# Nanobody substitutions at a methionine-rich site on a Pseudomonas transporter

The site on this Pseudomonas transporter posed a mixed chemical problem. Its strands presented flexible, nonpolar methionines next to an arginine, while the surrounding loops carried both hydrophobic and acidic residues. A binder had to cover the nonpolar surface without leaving buried polar groups unpaired.

Target sequence: MKPFALKGLRKTNGLLFGLLLTSFASTALAQVEVKVEDPWVRATVPSQPATGAFMRLTASEDVKLVRVSSPVAAKTELHEMTMKDGVMTMKPLPSLQLPANQPVTLDTHGYHIMLINPKEQIKEGATVPLTLTVVDDAGNETSVKVDAPVRPLASGEDDLPD

Starting nanobody sequence: QVQLVESGGGLVQAGGSLRLSCAASGFTGFIPAMAWFRRAPGKEREFVAAINWFIGGTFYTDSVKGRFTISRDHAKNTVSLQMNSLRPEDTAVYYCAALTRDYTSRESEDYWGQGTRVTVSA

The two are predicted to dock like this:
């Protein structure tokens, strides 16, 4: 009589059990960290059709910033501002590269987040919630929540480009 | 209908200071950017400084960085140019401009002031 121990295919169940345990641990190991420093939003006057959000971002791995959202605005976009030969140009970006451990600055002179058609005037002293979505080379997305204080309307006018 | 009126020009000695002002009136919407340009005798008009209304960024031509400061009074629709450490080569007619292009277009409808003369003597 052959013992039922020839169900050695049941020993693959032990491997599947071990795999399930490592699968849960593996999800914890894939975490991208994004450090957000000095987040802020520029205040608006009533009915102003746009304003900016600014910060310094440092990612622990090479990622792209691919999406920004906020409940305070109808639309949010990543933009780049340039000045060349007296022409100020703002263009939307589909994404922004965040090289591993290299600070990327969003400021009033270059890269920034545009908050378009705010639902109400954005007043000094308020806080604007932002959600940033980054994606790594494997396509894994990470959401980063930011609470950005609103600074006075004149903020950023004295900043020099880096 | 939009009118831009510059003031504050004059004669000043090298190393001196002037503050130019530009009062904007007659527009019914938001102006994305305001700027200062200048034209020296026998030269083309050149960019000096600009300020973006929405995000507040300021921009300067290299020859004025650290000496000139553009600012805007959001309550009065006034743009100013503080000019310090003036040099004879800063001698020009200075023009205020309002740049009204939309976000997605490089083409714009620009409004210009009449200009204010700045003369910097050696």
């Amino acid at each position: 009589m052959k013992p039922f121990a020839l169900k050695g295919l049941r020993k693959t169940n032990g491997l599947l059990f071990g795999l399930l345990l490592t699968s849960f641990a593996s999800t914890a190991l894939a975490q991208v960290e994004v450090k957000v420093e000095d987040p802020w939003v520029r205040a608006t006057v009533p009915s102003q059709p746009a304003t900016g959000a600014f910060m310094r971002l440092t990612a622990s791995e090479d990622v792209k910033l691919v999406r920004v959202s906020s409940p305070v605005a109808a639309k949010t976009e990543l933009h780049e501002m340039t000045m060349k030969d007296g022409v100020m140009t703002m263009k939307p970006l589909p994404s922004l590269q965040l090289p591993a451990n290299q600070p990327v600055t969003l400021d009033t002179h270059g890269y920034h987040i545009m908050l378009i058609n705010p639902k109400e005037q954005i007043k000094e002293g308020a806080t604007v919630p932002l959600t940033l979505t980054v994606v790594d080379d494997a396509g894994n997305e990470t959401s980063v929540k930011v609470d950005a204080p609103v600074r006075p309307l004149a903020s950023g006018e004295d900043d020099l480009p880096d | 209908q939009v009118q831009l009126v510059e003031s504050g020009g004059g004669l000043v000695q090298a190393g001196g200071s002037l503050r130019l002002s530009c009062a904007a009136s007659g527009f019914t919407g938001f102006i994305p950017a305001m700027a200062w340009f200048r034209r020296a005798p026998g030269k083309e008009r050149e960019f000096v400084a600009a300020i973006n209304w929405f995000i507040g960024g300021t921009f300067y031509t290299d020859s004025v960085k650290g000496r000139f400061t553009i600012s805007r009074d959001h309550a009065k629709n006034t743009v100013s140019l503080q000019m310090n450490s003036l040099r004879p080569e800063d001698t020009a007619v200075y023009y205020c401009a309002a740049l009204t292009r939309d976000y997605t277009s490089r083409e714009s409808e620009d409004y210009w002031g009449q200009g204010t003369r700045v003369t910097v003597s050696a």

All structures and effects on binding were computed by a predictive model, not measured. Residues were numbered sequentially along each chain, without an antibody numbering scheme.

In the starting complex, the binder's CDR2 loop supplied most contacts, reaching target Arg42, Met81, Met88, His109 and Glu157, among others. Each round modified the parent sequence, meaning the best design up to that point, and was compared with it.

## Round 1: A50L/G56R

A50L/G56R was predicted to impair binding severely. Both original CDR2 residues had only grazed the target, Ala50 near target Met83 and Met88, and Gly56 near target Arg42 and Glu157. The variant could not be placed reliably, so crowding by the larger side chains remained a conjecture.

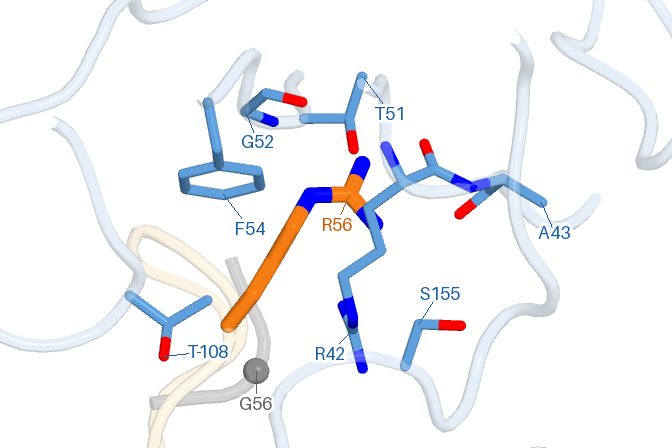
G56R overlaid on the parent's pose, with the old side chain gray, the new one orange, and target residues including Arg42, Phe54 and Thr108 blue. In every panel, a dashed line is a polar contact in that particular model; the discussion ignores those that don't recur across predictions.

## Round 2: F54L/Y103F

F54L/Y103F was predicted to improve binding and became the parent sequence. In CDR2, Leu54 kept the backbone hydrogen bond to target Arg42 and the packing against Pro49 and Ala50, while a backbone hydrogen bond replaced packing at target Gln48. In CDR3, residue 103 lost its hydroxyl and moved from target Met90 to Ala50 and Ile116, nonpolar partners suited to phenylalanine. Either substitution could have supplied the gain.

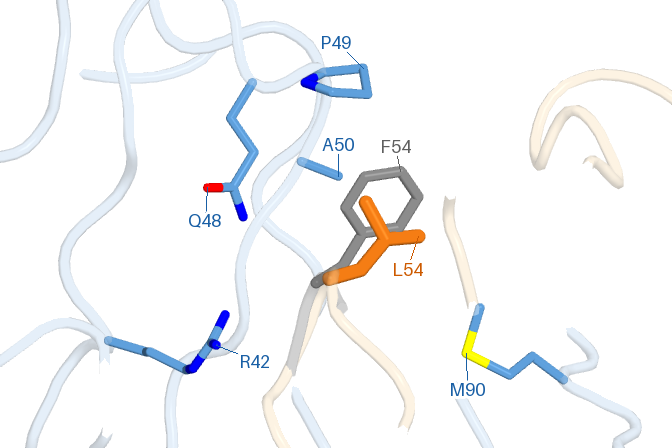
F54L beside target Arg42, Gln48, Pro49 and Ala50.

## Round 3: W53P/T58K

The W53P/T58K variant was predicted to bind more weakly. Both CDR2 positions kept their hydrogen bonds, 53 to target Arg42 and 58 to target His109 and Glu157. Binder Ala33 lost its contact with target Met88, but the contacts at the substituted positions did not explain the decline.

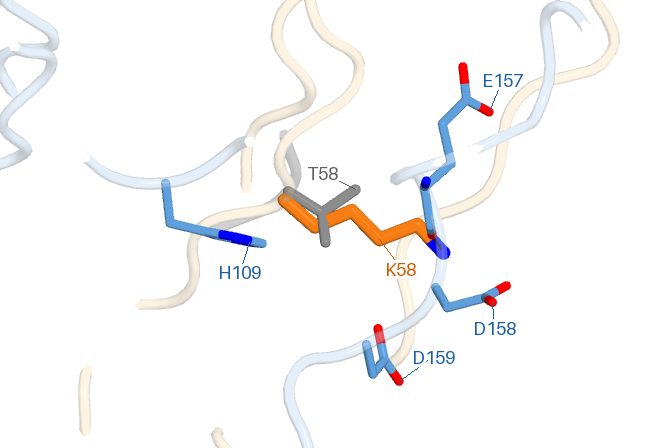
T58K near target His109, Glu157, Asp158 and Asp159.

## Round 4: G56D/G57L

G56D/G57L was predicted to be highly damaging. In the parent's CDR2, Gly56 shared a backbone-to-backbone hydrogen bond with target Glu157, and Gly57 lightly contacted target Thr108 and Gly156. No dependable complex emerged for the variant. Glycine permits tight turns and close approaches, which these replacements may have prevented.

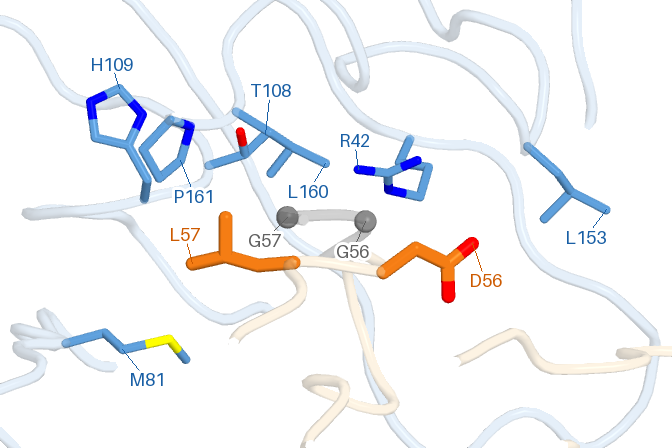
G56D/G57L with target Arg42, Met81, Thr108, His109 and Leu153.

## Round 5: I51Q/G56K

Much weaker binding was predicted for I51Q/G56K. In CDR2, Gln51 gave up the isoleucine's packing against target Glu157. Binder Lys56 formed a salt bridge with that glutamate and a hydrogen bond to the backbone of target Ala154, but lost the glycine's backbone pairing. The new polar contacts apparently did not offset the losses.

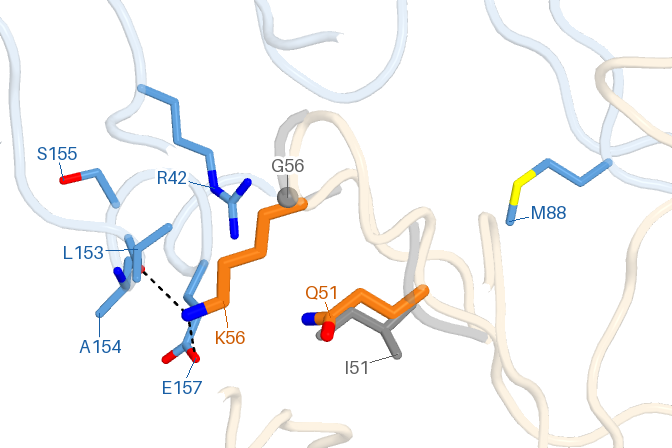
I51Q/G56K with target Arg42, Met88, Ala154 and Glu157.

## Round 6: L54I/E109Y

L54I/E109Y was predicted to bind more tightly and was carried forward as the parent sequence. Binder Ile54 kept the backbone bond to target Arg42 and the contact with Ala50, exchanging target Gln48 and Pro49 for Met114. In CDR3, where Glu109 had lacked a stable partner, Tyr109 hydrogen-bonded to the backbone of target Gly86. Framework Phe47 lost contact with target Met83. The new nonpolar contact and the new hydrogen bond were both plausible contributors.

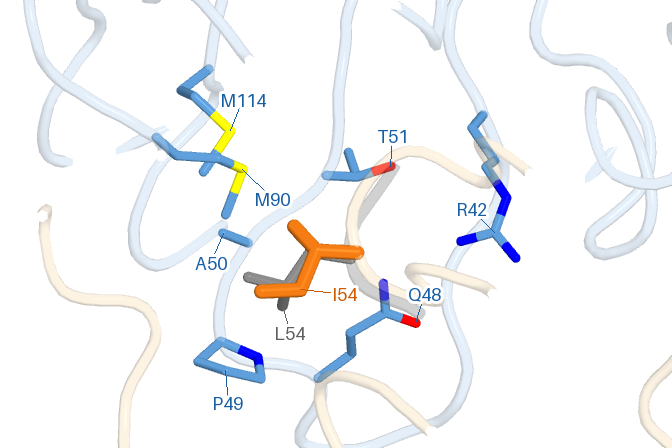
L54I among target Arg42, Ala50, Met90 and Met114.

## Round 7: T58N/S105H

T58N/S105H was predicted to be tolerated, with no gain, so the parent sequence stayed. Like threonine, binder Asn58 bonded through its backbone to target His109 and lay against Glu157, and it added a hydrogen bond to that glutamate's backbone. CDR3 residue 105 remained peripheral, brushing target Thr89 instead of Met90.

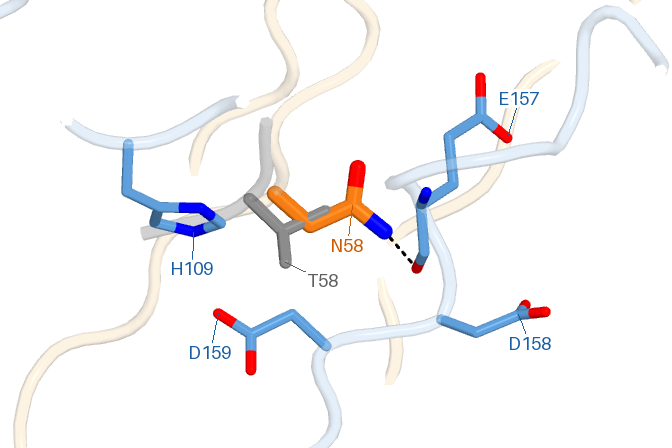
T58N beside target His109, Glu157 and Asp158.

## Round 8: I54F/E107R

Predicted binding was essentially unchanged by I54F/E107R, which was not retained. Binder Phe54 kept the bond to target Arg42 and traded Met114 for Gln48 and Pro49. In CDR3, Arg107 rested against target Met88, which the glutamate had scarcely reached. Gains elsewhere, including a salt bridge from binder Arg72 to target Glu157, brought no net advantage.

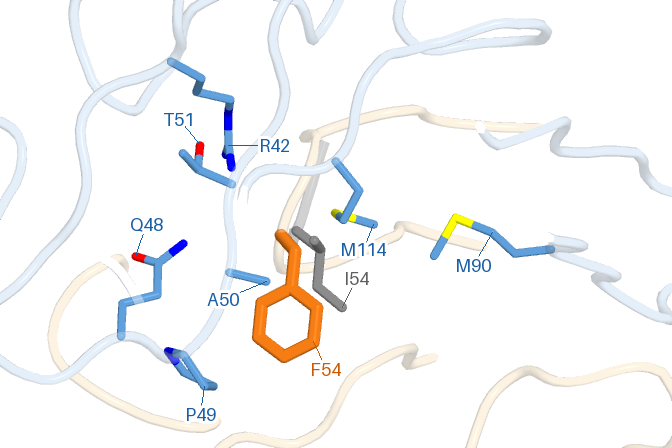
I54F with target Arg42, Gln48, Pro49, Ala50 and Met114.

## Round 9: E107T

E107T was predicted to be neutral and was set aside. Both side chains only skimmed target Val87 and Met88, although binder Phe47 regained target Met83. The negative charge at this CDR3 position appeared to matter little.

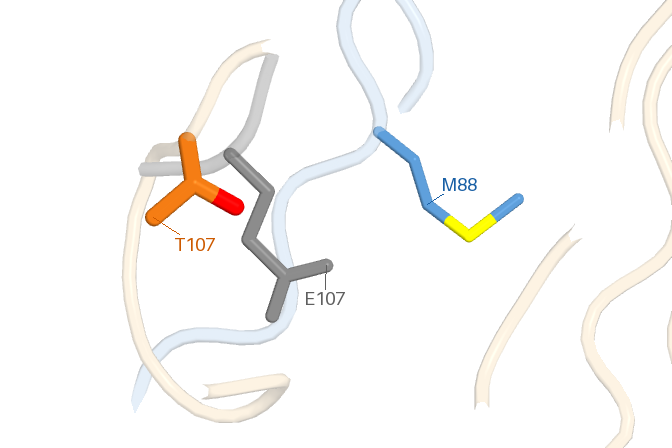
E107T near target Met88.

## Round 10: W53G

W53G was predicted to be advantageous, and the variant became the parent sequence. Binder Trp53 had engaged target Arg42 through its backbone, and glycine preserved that bond. Binder Ile55 gained target Met90, while binder Phe103 left target Ala50 and Met114 and picked up Met88. Removing a bulky ring with no steady packing role may have let the loops settle against the methionines.

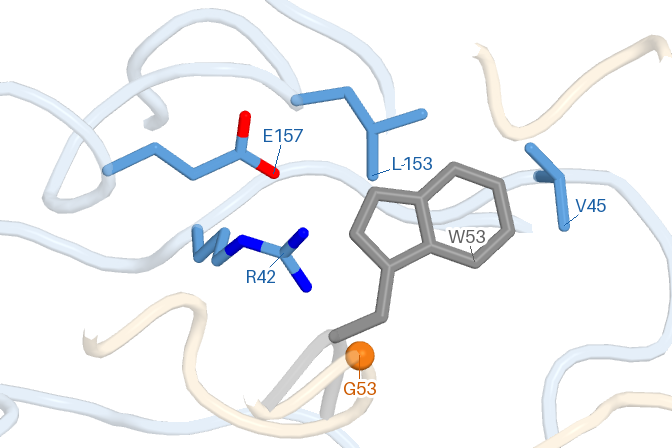
W53G with target Arg42, Val45, Leu153 and Glu157.

## Round 11: S105T

S105T had no appreciable effect on predicted binding and was not kept. Neither serine nor threonine made lasting contact with the target, consistent with this CDR3 position lying outside the interface.

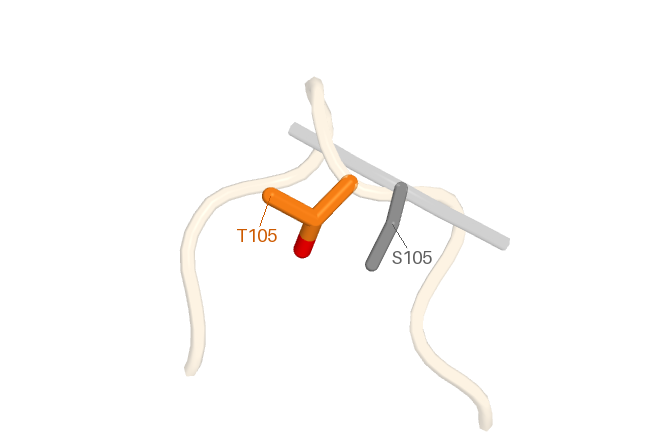
S105T, with no target residue close enough to be drawn.

## Round 12: G56R/T58G

G56R/T58G was predicted to weaken binding greatly. Binder Arg56 replaced the backbone pairing to target Glu157 with a salt bridge, but also brought its positive charge close to target Arg42. Binder Gly58 kept the bond to target His109 and lost threonine's contacts with Glu157. Packing losses at binder Phe30, Ala33 and Ile51 suggested a wider disturbance, despite some new contacts.

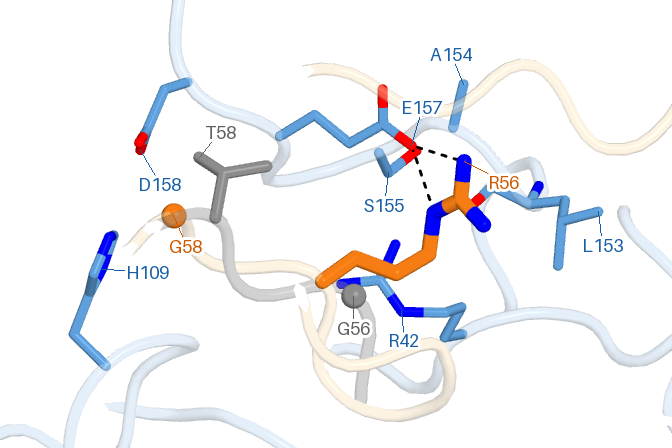
G56R/T58G with target Arg42, His109, Leu153 and Glu157.

## Round 13: N52G/Y109E

The N52G/Y109E variant was predicted to bind far more weakly. In CDR2, Gly52 lacked the asparagine's packing against target Met81 and Met88, and in CDR3, Glu109 lost the hydrogen bond to target Gly86. The binder shifted, and its Ile31 replaced Phe30 against target Val45. Two supports were removed together, so their individual importance remained unresolved.

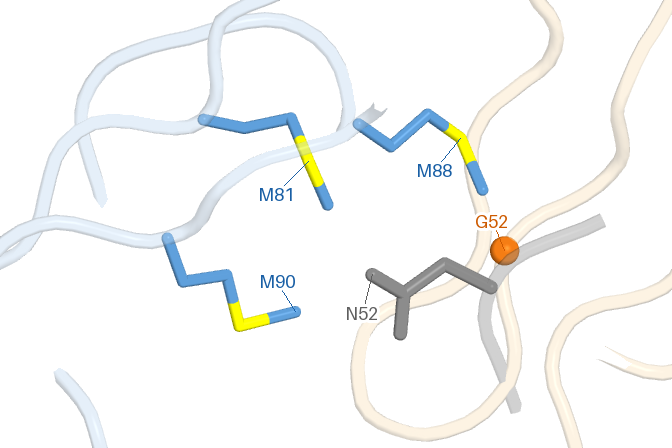
N52G beside target Met81, Met88 and Met90.

## Round 14: G57L

G57L alone was predicted to impair binding sharply. The leucine packed against target Met81, Thr108 and His109, where glycine had made little contact. However, binder Ala33, Ile51 and Asn52 lost their packing against target Met88, Glu157 and Met81, respectively. The added bulk probably displaced neighbouring parts of the binder.

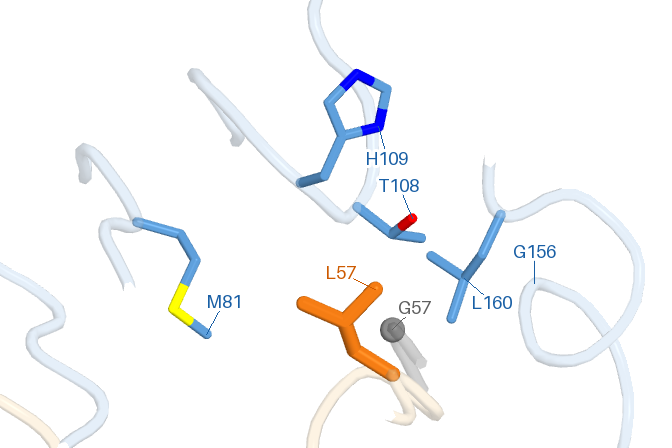
G57L with target Met81, Thr108 and His109.

## Round 15: G56Y

G56Y was predicted to be severely damaging. The tyrosine lay against target Arg42 and Leu153, but the backbone pairing with target Glu157 disappeared, along with contacts from binder Phe30, Phe47 and Ile51. Since aromatic, acidic and basic replacements at binder position 56 all accompanied large predicted losses, size or backbone geometry was a likelier cause than charge.

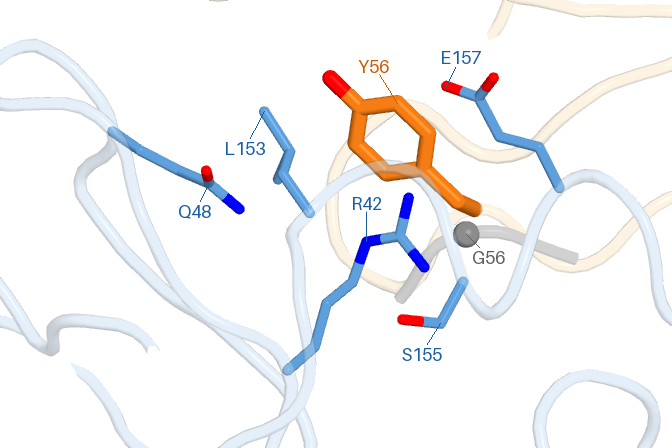
G56Y with target Arg42, Leu153 and Glu157.

## The resulting design: W53G/F54I/Y103F/E109Y

The best design overall came from round 10 and included the substitutions retained from rounds 2 and 6. It was predicted to bind much more tightly than the starting nanobody, with a confidently modelled interface.

Final sequence: QVQLVESGGGLVQAGGSLRLSCAASGFTGFIPAMAWFRRAPGKEREFVAAINGIIGGTFYTDSVKGRFTISRDHAKNTVSLQMNSLRPEDTAVYYCAALTRDFTSRESYDYWGQGTRVTVSA

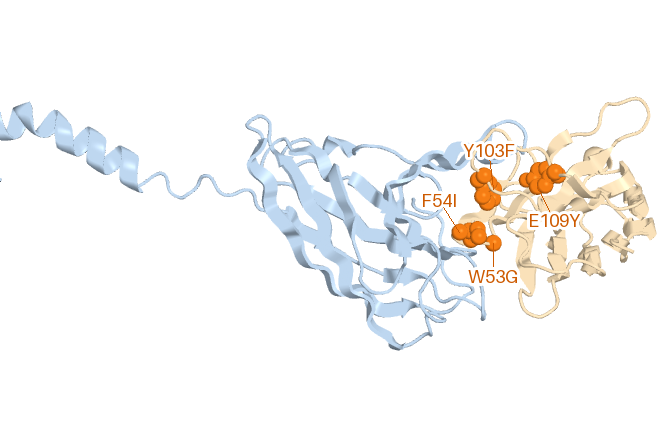
The whole final complex, with the target pale blue, the binder pale orange, and side chains that differ from the start as orange spheres.

The predictions favored a compact CDR2 that met the target's polar groups largely through its backbone. Binder positions 53 and 54 bonded to target Arg42, position 56 to target Glu157, and position 58 to target His109. Glycine was preferred at 56 and 57, and over tryptophan at 53. Position 54 accommodated isoleucine, leucine or phenylalanine, and 58 accepted threonine or asparagine.

Around this core, binder Ala33, Asn52, Ile55, Phe59 and Phe103 covered the target's methionines with mostly nonpolar side chains, while binder Phe30, Phe47 and Ile51 rested against its loops. Binder His74 hydrogen-bonded to target Arg42 and Glu157, and binder Tyr109 to target Gly86. None of these binder positions was varied alone, so their roles were inferred from contacts. Binder positions 105 and 107 tolerated the substitutions tried.

The predictions argued against removing the contacts of binder Asn52 and Tyr109 together, and against combining Pro53 with Lys58. Most consistently, they disfavored side chains at binder positions 56 and 57, even those offering a salt bridge or extra packing.